# Mutating a minibinder against a Thiomonas multidrug transporter

The target is a multidrug transporter from Thiomonas, possibly just one domain of it.

Target sequence: MKKQLAAVFLGTLLALGLGVRARADHDGDHDQDAKSKPQSAGIRPNASPSAPLIGATETLELSKAAQALAGLKTQLLRASSNMPETQAYATVVDLQPLIDWRGRYQDAQAQMAITQSAATAAAQTEQRLRSLYQAGHNASLQAVQAAQATLLADQARAEAAQAHARMLLDSARQQWGAVLTRWAAAPHASPFEALALRQQVLLRVTLPMGSAMDHPPARIQVAGADRGTQASALFISASPQADAYVQGPVYLYRTSAGALASGMRLVADFPKAGAPASGVLIPASSLVWHADQSWVFVQTDATHFARVRVADPVAVQGGWFVHQGLRPGQTIVTTGAQTLLSTQLLPKSGSGAGDDDDD

Starting binder: SDDDEDDEEILRKAREIVASMSKEQLAKKLIPYEQDEFEKYLKEGLSPAEAWEKVFEDEDPDDLLSMYYEIYFKSQQ

Structure prediction before any mutation:
């Protein structure tokens, strides 16, 4: 049986539902953790100490007056997640072959309608003449036989028109995938119209081999060579066409046309395979460097601050994503962290200052 | 707040939209070839949403994913 009937294989709906559910189950482990309303930037009373996973803490006491003179500011940490990303290359695709195909498919649909109407009319004529002949020869046998021949010819033409339209659909599915073919074939408005009017452009996004993910993201960010302007691109489908140079997953996306032209190359940010990491987001000013390590000051009460080591902070827009060393519910220093570090590293002359003045 | 734009939340909302659609609304999203398969599954006793989803089941899991994303994107216009 030809591929056009392979769609009749049953018994996979639950498997598709399970696949989608498995992707949703991947998210569901954390549904009740996040609060949407931010707490004030003020200090929580004595947040839980930082996890003892990382680094020794040294407590620094600073009066509220000294905090004000140093310009300290703090922030309550909230739960966050981060999806690791990789860069992929995108190319603006020439849509002209698909536009040309749409014209051929529209012509094939019109021919199907014409030939079906002719076959229907011929069937009605044949039935009427056959009934008249059978009911006392009120039509000649020659007239019945002529109507039967016309009916068979018109049925064959209708079948050929249907086969041709199916062949056009199968051909486009092999080249463009089922989704773009469906959009271009649609008898009413579809997302294809924005592509055809050059309001949007089609992007072919190629990932390295082994970069497959659970499912392609609905939205990605793409940027041209200047990388100063980013645009959102919306998912269309996987591509049935492999990349000539890179044998990895290929996806189709669409984005606003702007100044983009066929053949232009863009850079896309794609999530790496794997689960999202849980953690907290901190401003860049909260992270200080000392002794080849990164540190954050956590406020443990109104006048006490602990220096906590942060392992493997991940650069993100506007700051750092921290997976270990910090937890939601802690209050961190966002302004003045470098001043606290300097204060902590300087010996104070409050004791021992009279012995040998060694500082 | 960015969790509302999470892909899994997008899929959840898209499935709810499909479940709320009538047989006639879902049929309008299919090309004629697909409409024959949809009617077949309806006659087998599947709900309109289940029948619509099954039309895409032998294509590729990404085809159904793509249809859900498109339903969601259109709902945001």
């Amino acid at each position: 049986m030809k591929k056009q009937l392979a769609a009749v294989f049953l018994g996979t709906l639950l498997a598709l539902g399970l696949g989608v559910r498995a992707r949703a189950d991947h998210d569901g482990d954390h549904d009740q953790d996040a609060k949407s309303k931010p707490q004030s930037a003020g200090i929580r009373p004595n947040a839980s100490p930082s996890a003892p996973l990382i680094g020794a803490t040294e407590t620094l006491e600073l009066s509220k007056a000294a905090q004000a003179l140093a310009g300290l500011k703090t922030q309550l940490l909230r739960a966050s997640s981060n999806m690791p990303e990789t860069q992929a290359y995108a190319t603006v695709v020439d849509l002209q072959p698909l536009i040309d195909w749409r014209g051929r498919y529209q012509d094939a649909q019109a021919q199907m309608a014409i030939t079906q109407s002719a076959a229907t009319a011929a069937a009605q004529t044949e039935q009427r003449l056959r009934s008249l002949y059978q009911a006392g020869h009120n039509a000649s046998l020659q007239a019945v036989q002529a109507a039967q021949a016309t009916l068979l010819a018109d049925q064959a033409r209708a079948e050929a028109a249907q086969a041709h339209a199916r062949m056009l659909l199968d051909s486009a599915r092999q080249q463009w995938g089922a989704v773009l073919t469906r959009w271009a074939a649609a008898p009413h408005a579809s997302p294809f119209e924005a592509l055809a009017l050059r309001q949007q452009v089609l992007l072919r996004v190629t990932l390295p081999m082994g970069s497959a993910m659970d499912h392609p993201p609905a939205r990605i960010q793409v940027a041209g060579a200047d990388r100063g302007t980013q645009a959102s691109a919306l998912f269309i489908s996987a591509s049935p066409q492999a990349d000539a140079y890179v044998q990895g997953p290929v996806y189709l996306y669409r984005t606003s046309a702007g100044a983009l032209a066929s053949g232009m190359r863009l850079v896309a940010d794609f999530p790496k395979a794997g689960a999202p990491a849980s953690g907290v987001l901190i401003p860049a000013s909260s992270l200080v460097w000392h002794a080849d390590q990164s540190w954050v000051f956590v406020q443990t009460d109104a006048t006490h601050f602990a220096r906590v080591r942060v392992a493997d902070p991940v650069a993100v827009q506007g700051g750092w994503f921290v997976h270990q060393g910090l937890r939601p519910g802690q209050t961190i220093v966002t302004t003045g962290a470098q001043t606290l570090l300097s204060t902590q590293l300087l010996p104070k002359s409050g004791s021992g200052a009279g012995d040998d003045d060694d500082d | 707040s960015d969790d509302d734009e999470d892909d899994e939340e997008i899929l959840r909302k898209a499935r709810e939209i499909v479940a709320s659609m009538s047989k006639e609304q879902l049929a309008k999203k299919l090309i004629p070839y697909e409409q024959d398969e949809f009617e077949k599954y309806l006659k087998e006793g599947l709900s309109p949403a289940e029948a619509w989803e099954k039309v895409f089941e032998d294509e590729d899991p990404d085809d159904l994913l793509s249809m859900y994303y498109e339903i969601y994107f259109k709902s945001q216009q």

Every structure and binding outcome here is a computational prediction, with no assay behind it.

## Step 1: L11E and Y33F

Do L11E and Y33F give the target a stronger partner than the starting binder? Yes, a stronger one is predicted. In the binder's first helix, L11 has no steady contact, whereas E11 hydrogen-bonds to target H215. In helix 3, F33 keeps the tyrosine's packing against target R166 and adds L169. A new polar anchor or a more hydrophobic ring could be responsible. Both mutations are kept, and this design becomes the template, the best so far.

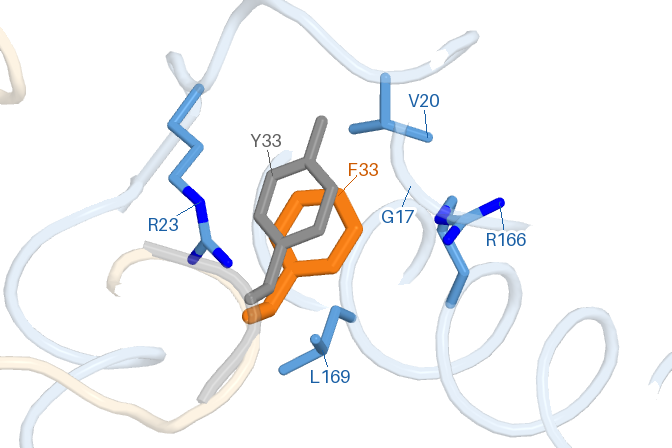
Y33F near target R166 and L169, with the old binder laid onto the new pose: old side chain gray, new one orange, target residues blue. Dashes in these pictures mark polar contacts in a single prediction; the text counts only contacts that most of the models share.

## Step 2: E11K and D36Y

With E11K and D36Y, is the binder better, worse or equivalent? Far worse, by prediction. No reliable pose emerges, so the new contacts are unknown. E11K reverses the charge beside target H215, while D36Y puts a bulky ring where helix 3 has no steady contact. Either could be at fault, and the template stands.

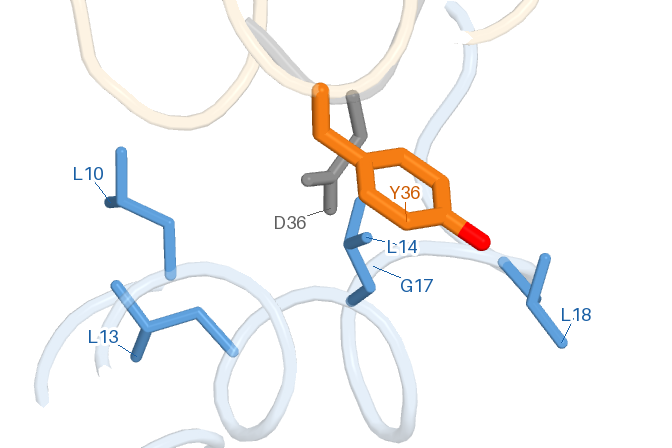
D36Y near target L13, L14 and G17, with the variant laid onto the template's pose.

## Step 3: D3L and E59Q

Would D3L and E59Q help or hurt the interaction? They are predicted to hurt badly, and the binder cannot be placed with confidence. Its loop residue D3 only grazes target R219 in the template, while E59 forms a salt bridge with target R173. Each mutation removes a negative charge near an arginine, but their effects cannot be separated. Neither is kept.

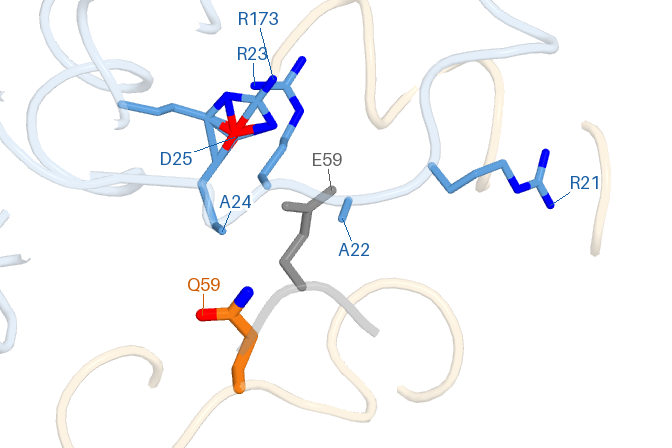
E59Q near target R23 and R173, with the variant laid onto the template's pose.

## Step 4: D7I and I10T

Would you expect the D7I and I10T variant to bind less well than the template? Yes, much weaker binding is anticipated. In helix 1, D7 lies lightly against target P216, P217 and A218, but I7 packs against H215 as the binder shifts. T10 loses the isoleucine's faint contact with target A218 and R219. The helix seems to sit less well along this loop, so the template stays.

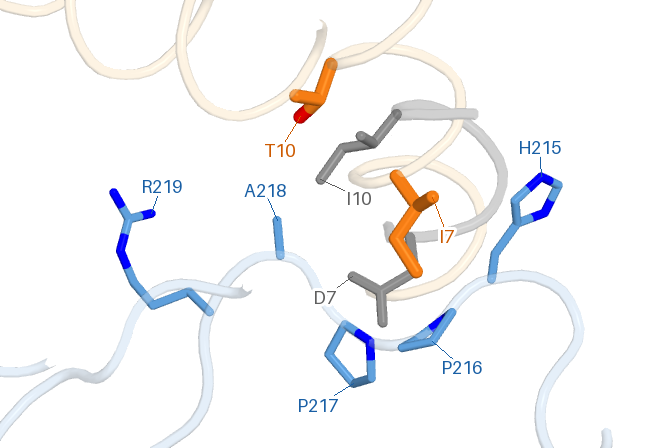
D7I and I10T beside target residues H215 to R219.

## Step 5: K29N and K74E

Suppose someone claims that K29N and K74E improve on the template: do you agree? Agreed, the variant is predicted to bind better. The binder's loop residue K29 only brushes target R182, whereas N29 packs against A186 and H188 and hydrogen-bonds to the backbone of H188 and A189. In helix 5, K74 has no steady partner, but E74 packs against target P191 and forms a salt bridge with R254. Removing lysines near arginines and adding complementary contacts plausibly helps at both sites. Both mutations enter the template.

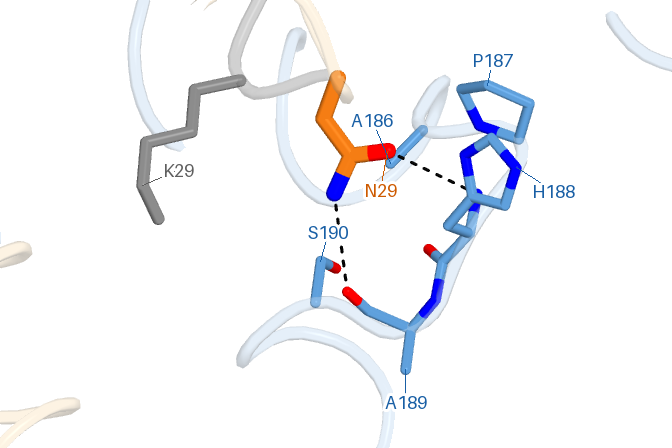
K29N against target residues A186 to S190, with the old binder laid onto the new pose.

## Step 6: D63F and E70W

If the template acquires D63F and E70W, which way does binding move? Sharply downward, most likely. In helix 5, F63 turns a slight contact with target A178 into packing against A178, V179 and R182. W70 packs against target F9, W183 and P191, but gives up the glutamate's salt bridge to R182 and hydrogen bond to W183. Binder N29 also loses some of its hold. The added bulk apparently cannot repay these losses, and the pair is dropped.

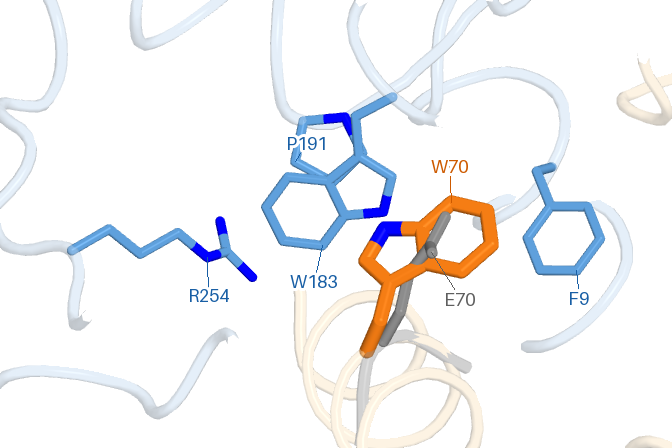
E70W among target F9, W183 and P191, with the old binder laid onto the new pose.

## Step 7: D62L and D63H

Can D62L and D63H offer the target a stronger partner than the template? Yes, the prediction is for a stronger one. Early in helix 5, D62 grazes target D214, acid against acid, whereas L62 packs against P216. H63 only skims target A178, V179 and R182, and binder Y69 gains packing against target P217. Exchanging possible repulsion for a hydrophobic contact is a reasonable explanation, though H63 may contribute. Both are carried forward.

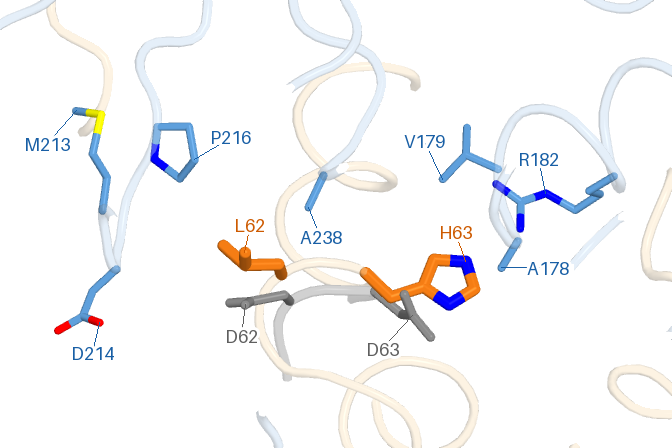
D62L and D63H near target A178, V179, R182, D214 and P216.

## Step 8: E59G and L65E

How do you rate E59G with L65E: better, worse or equivalent? About equivalent in predicted binding. G59 gives up the salt bridge to target R173. In helix 5, E65 hydrogen-bonds to target H215 where leucine packs against it, while binder E11 loses its own bond to that histidine. This looks like an exchange of contacts, and it suggests the R173 bridge is dispensable. The template is unchanged.

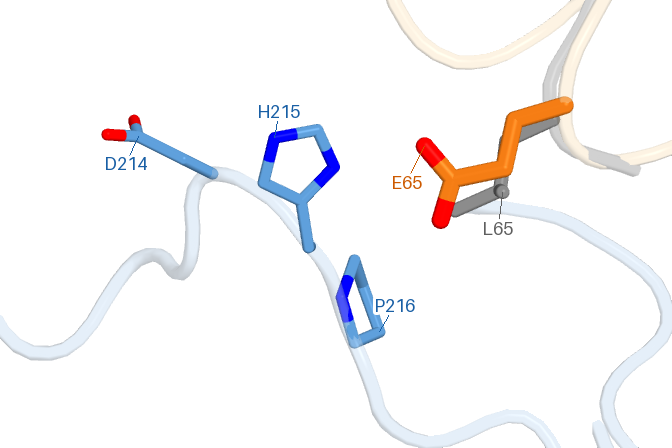
L65E beside target D214, H215 and P216.

## Step 9: D7V and E11S

Do D7V and E11S help or hurt? They hurt, according to the prediction. In this template, D7 packs against target P217 and hydrogen-bonds to the backbone of A218. Valine's side chain cannot form that bond, and V7 rests against target H215 instead. S11, perhaps too short, loses the glutamate's hold on H215, and binder E74 parts from target R254. Neither mutation is retained.

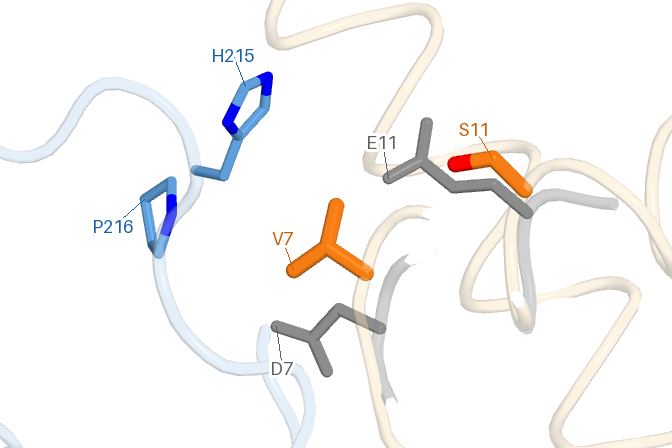
D7V and E11S near target H215 and P216, with the old binder laid onto the new pose.

## Step 10: D7I and E11Q

Should we anticipate weaker binding from D7I with E11Q? Yes, the modelled binding is far weaker. I7 again settles against target H215, forfeiting the aspartate's bond to A218. Q11 has glutamate's length without its charge and scarcely reaches H215. The salt bridge from binder E74 to target R254 goes too. These losses suggest that helix 1 benefits from its acids, although neither is tested alone. The template stays.

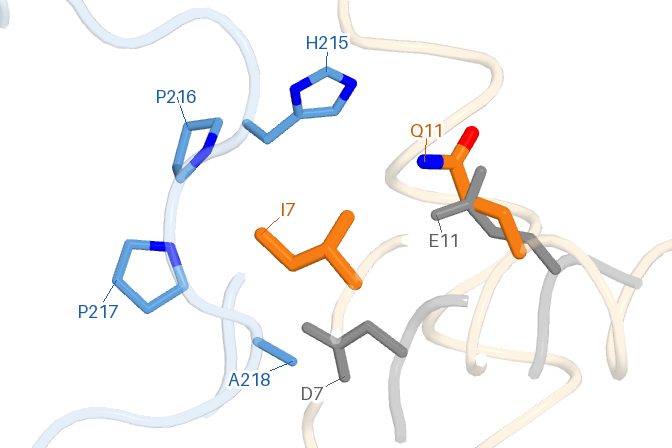
D7I and E11Q along target residues H215 to A218.

## Step 11: I10E and M67F

Would you agree that I10E and M67F make a better binder? Disagree; it is predicted to bind far worse. E10 turns a marginal contact into a salt bridge with target R219, and F67, in helix 5, packs against target R182 as methionine does. Yet the binder shifts: its N29 loses contacts with target A186 and H188, and its I31 leaves R182. An attractive new salt bridge may count for little when other anchors slip. Both mutations are discarded.

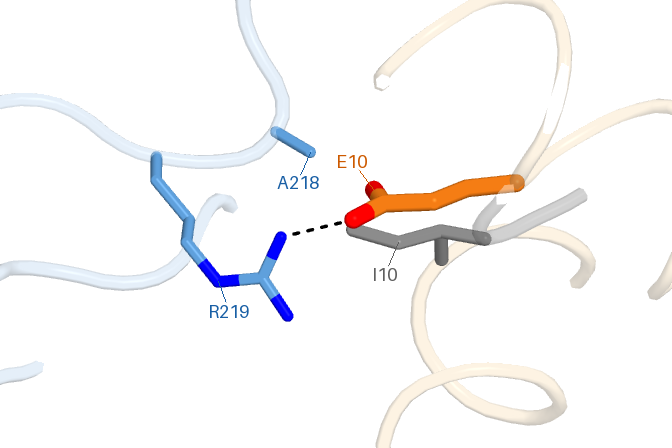
I10E beside target A218 and R219.

## Step 12: L65M and E70D

Imagine adding L65M and E70D: where does binding go? Probably nowhere; the prediction is roughly flat. The flexible M65 extends packing from target H215 to P216 and F235. The shorter D70 loses the salt bridge to target R182 but keeps its hydrogen bond and packing with W183. Gains may offset losses, or the W183 bond may be the one that matters. The template is retained.

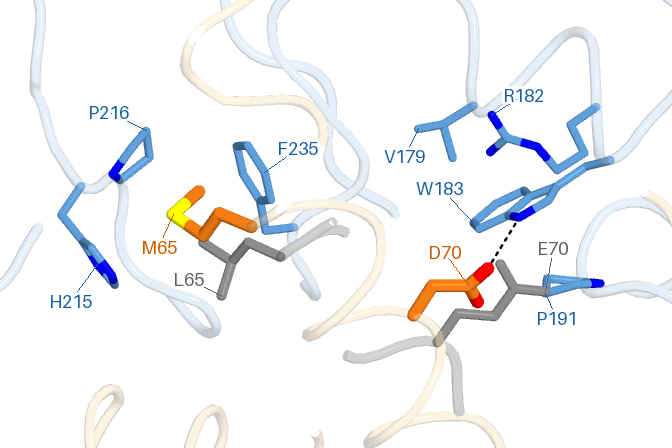
L65M near target H215, P216 and F235, and E70D near R182 and W183.

## Step 13: E34D and L65Y

Does the target find a stronger partner in the E34D and L65Y variant? No, a far weaker one is predicted, with no dependable pose. E34D shortens a helix 3 acid that lightly touches target R173 and R182. L65Y places a large ring where leucine meets target H215. Since glutamate and methionine appear tolerated there, crowding is conceivable, but there are no contacts to confirm it. Neither mutation is adopted.

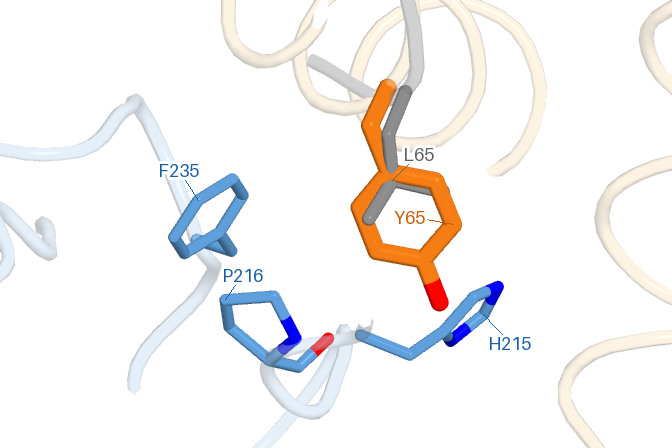
L65Y near target H215, P216 and F235, with the variant laid onto the template's pose.

## Step 14: E5R and F73L

Are E5R and F73L better, worse or equivalent to the template? Worse, in the model. Near the binder's N-terminus, R5 loses the glutamate's slight contact with target R219. In helix 5, F73 packs against target A218, R219 and L234, a patch the smaller L73 hardly reaches. Binder K28 and N29 also loosen around target H188. Lost packing and charge repulsion are both possible causes, and the template stands.

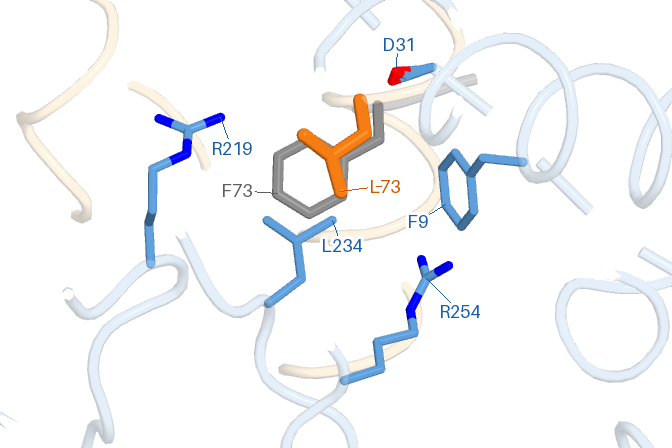
F73L near target R219, L234 and R254, with the old binder laid onto the new pose.

## Step 15: E16R and I31L

Will E16R and I31L help or hurt the interaction? They are predicted to help. Position 16, in helix 1, makes no steady target contact with either side chain, and loop residue L31 packs against target R182 as isoleucine does. As the binder resettles, its F33 gains packing against target R173 and its F56 against R182, while E59 and E70 lose their salt bridges to those arginines. The mutated residues' own contacts do not explain the gain. Both join the template.

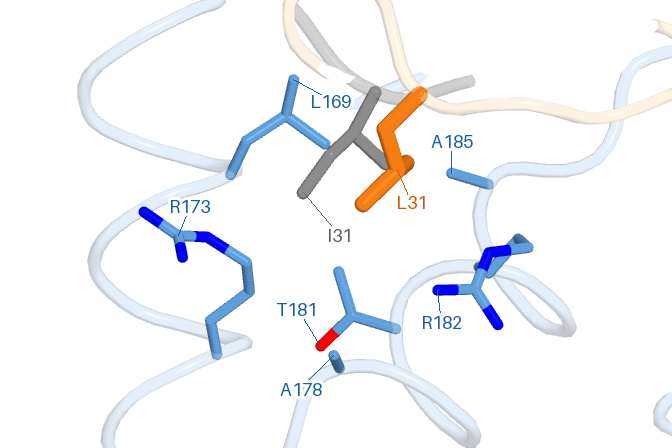
I31L among target L169, R173, R182 and A185.

## Step 16: E11K and F73Y

Do you expect E11K with F73Y to bind less well than the template? Yes, far weaker binding is expected. K11 still hydrogen-bonds to target H215 but no longer packs against it. Y73 keeps the packing against target A218 and L234 and adds a hydrogen bond to the A218 backbone. Meanwhile, binder D7 leaves target P217, and binder N29 loses its bonds to the target backbone. Lysine at 11 is a suspect, as in step 2, but is never isolated. Neither mutation is kept.

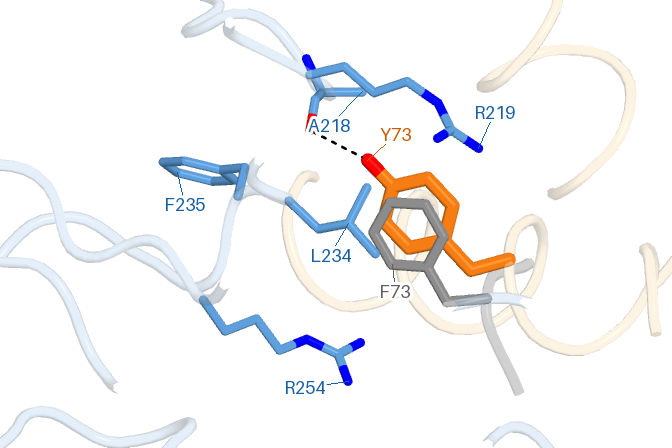
F73Y near target A218, R219 and L234.

## The resulting design

The best design comes from step 15 and carries L11E, E16R, K29N, I31L, Y33F, D62L, D63H and K74E. It is predicted to bind far better than the start, with a confidently modelled interface.

Final binder: SDDDEDDEEIERKARRIVASMSKEQLAKNLLPFEQDEFEKYLKEGLSPAEAWEKVFEDEDPLHLLSMYYEIYFESQQ

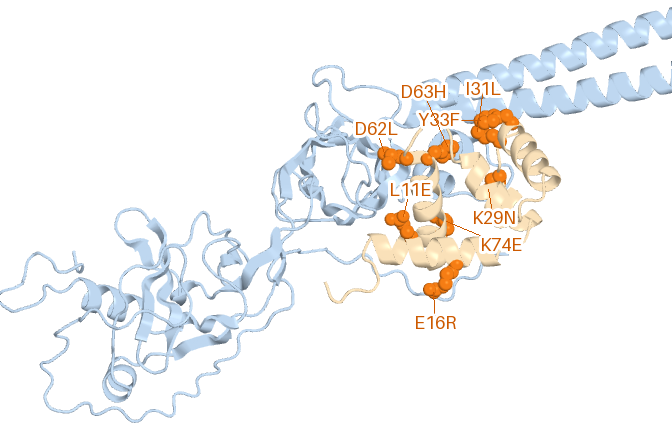
The whole final complex, with the target pale blue, the binder pale orange and side chains that differ from the start as orange spheres.

## What this target wants

Along the target's H215 to A218 loop, the predictions favor acids at binder positions 7 and 11, leucine at 62, and Y69, which both packs and hydrogen-bonds. Binder S66 bonds to the backbone of target I236, and phenylalanine at 73 covers A218 and L234.

Around target R182, they favor hydrophobic packing from binder L31, F56 and M67, with polar contacts from E34 and H63, while F33 rests on target R173. Asparagine at binder position 29 suits the backbone of target H188 and A189, an acid at 70 suits W183, and glutamate at 74 pairs with R254.

The predictions disfavor variants with hydrophobic residues at binder position 7, replacements for E11 or F73, or larger rings at 63, 65, 67 or 70. Because every mutation comes in a pair, these individual preferences remain inferences. Overall, the predictions favor new contacts that leave the binder's hold on both target loops, around H188 and H215, intact.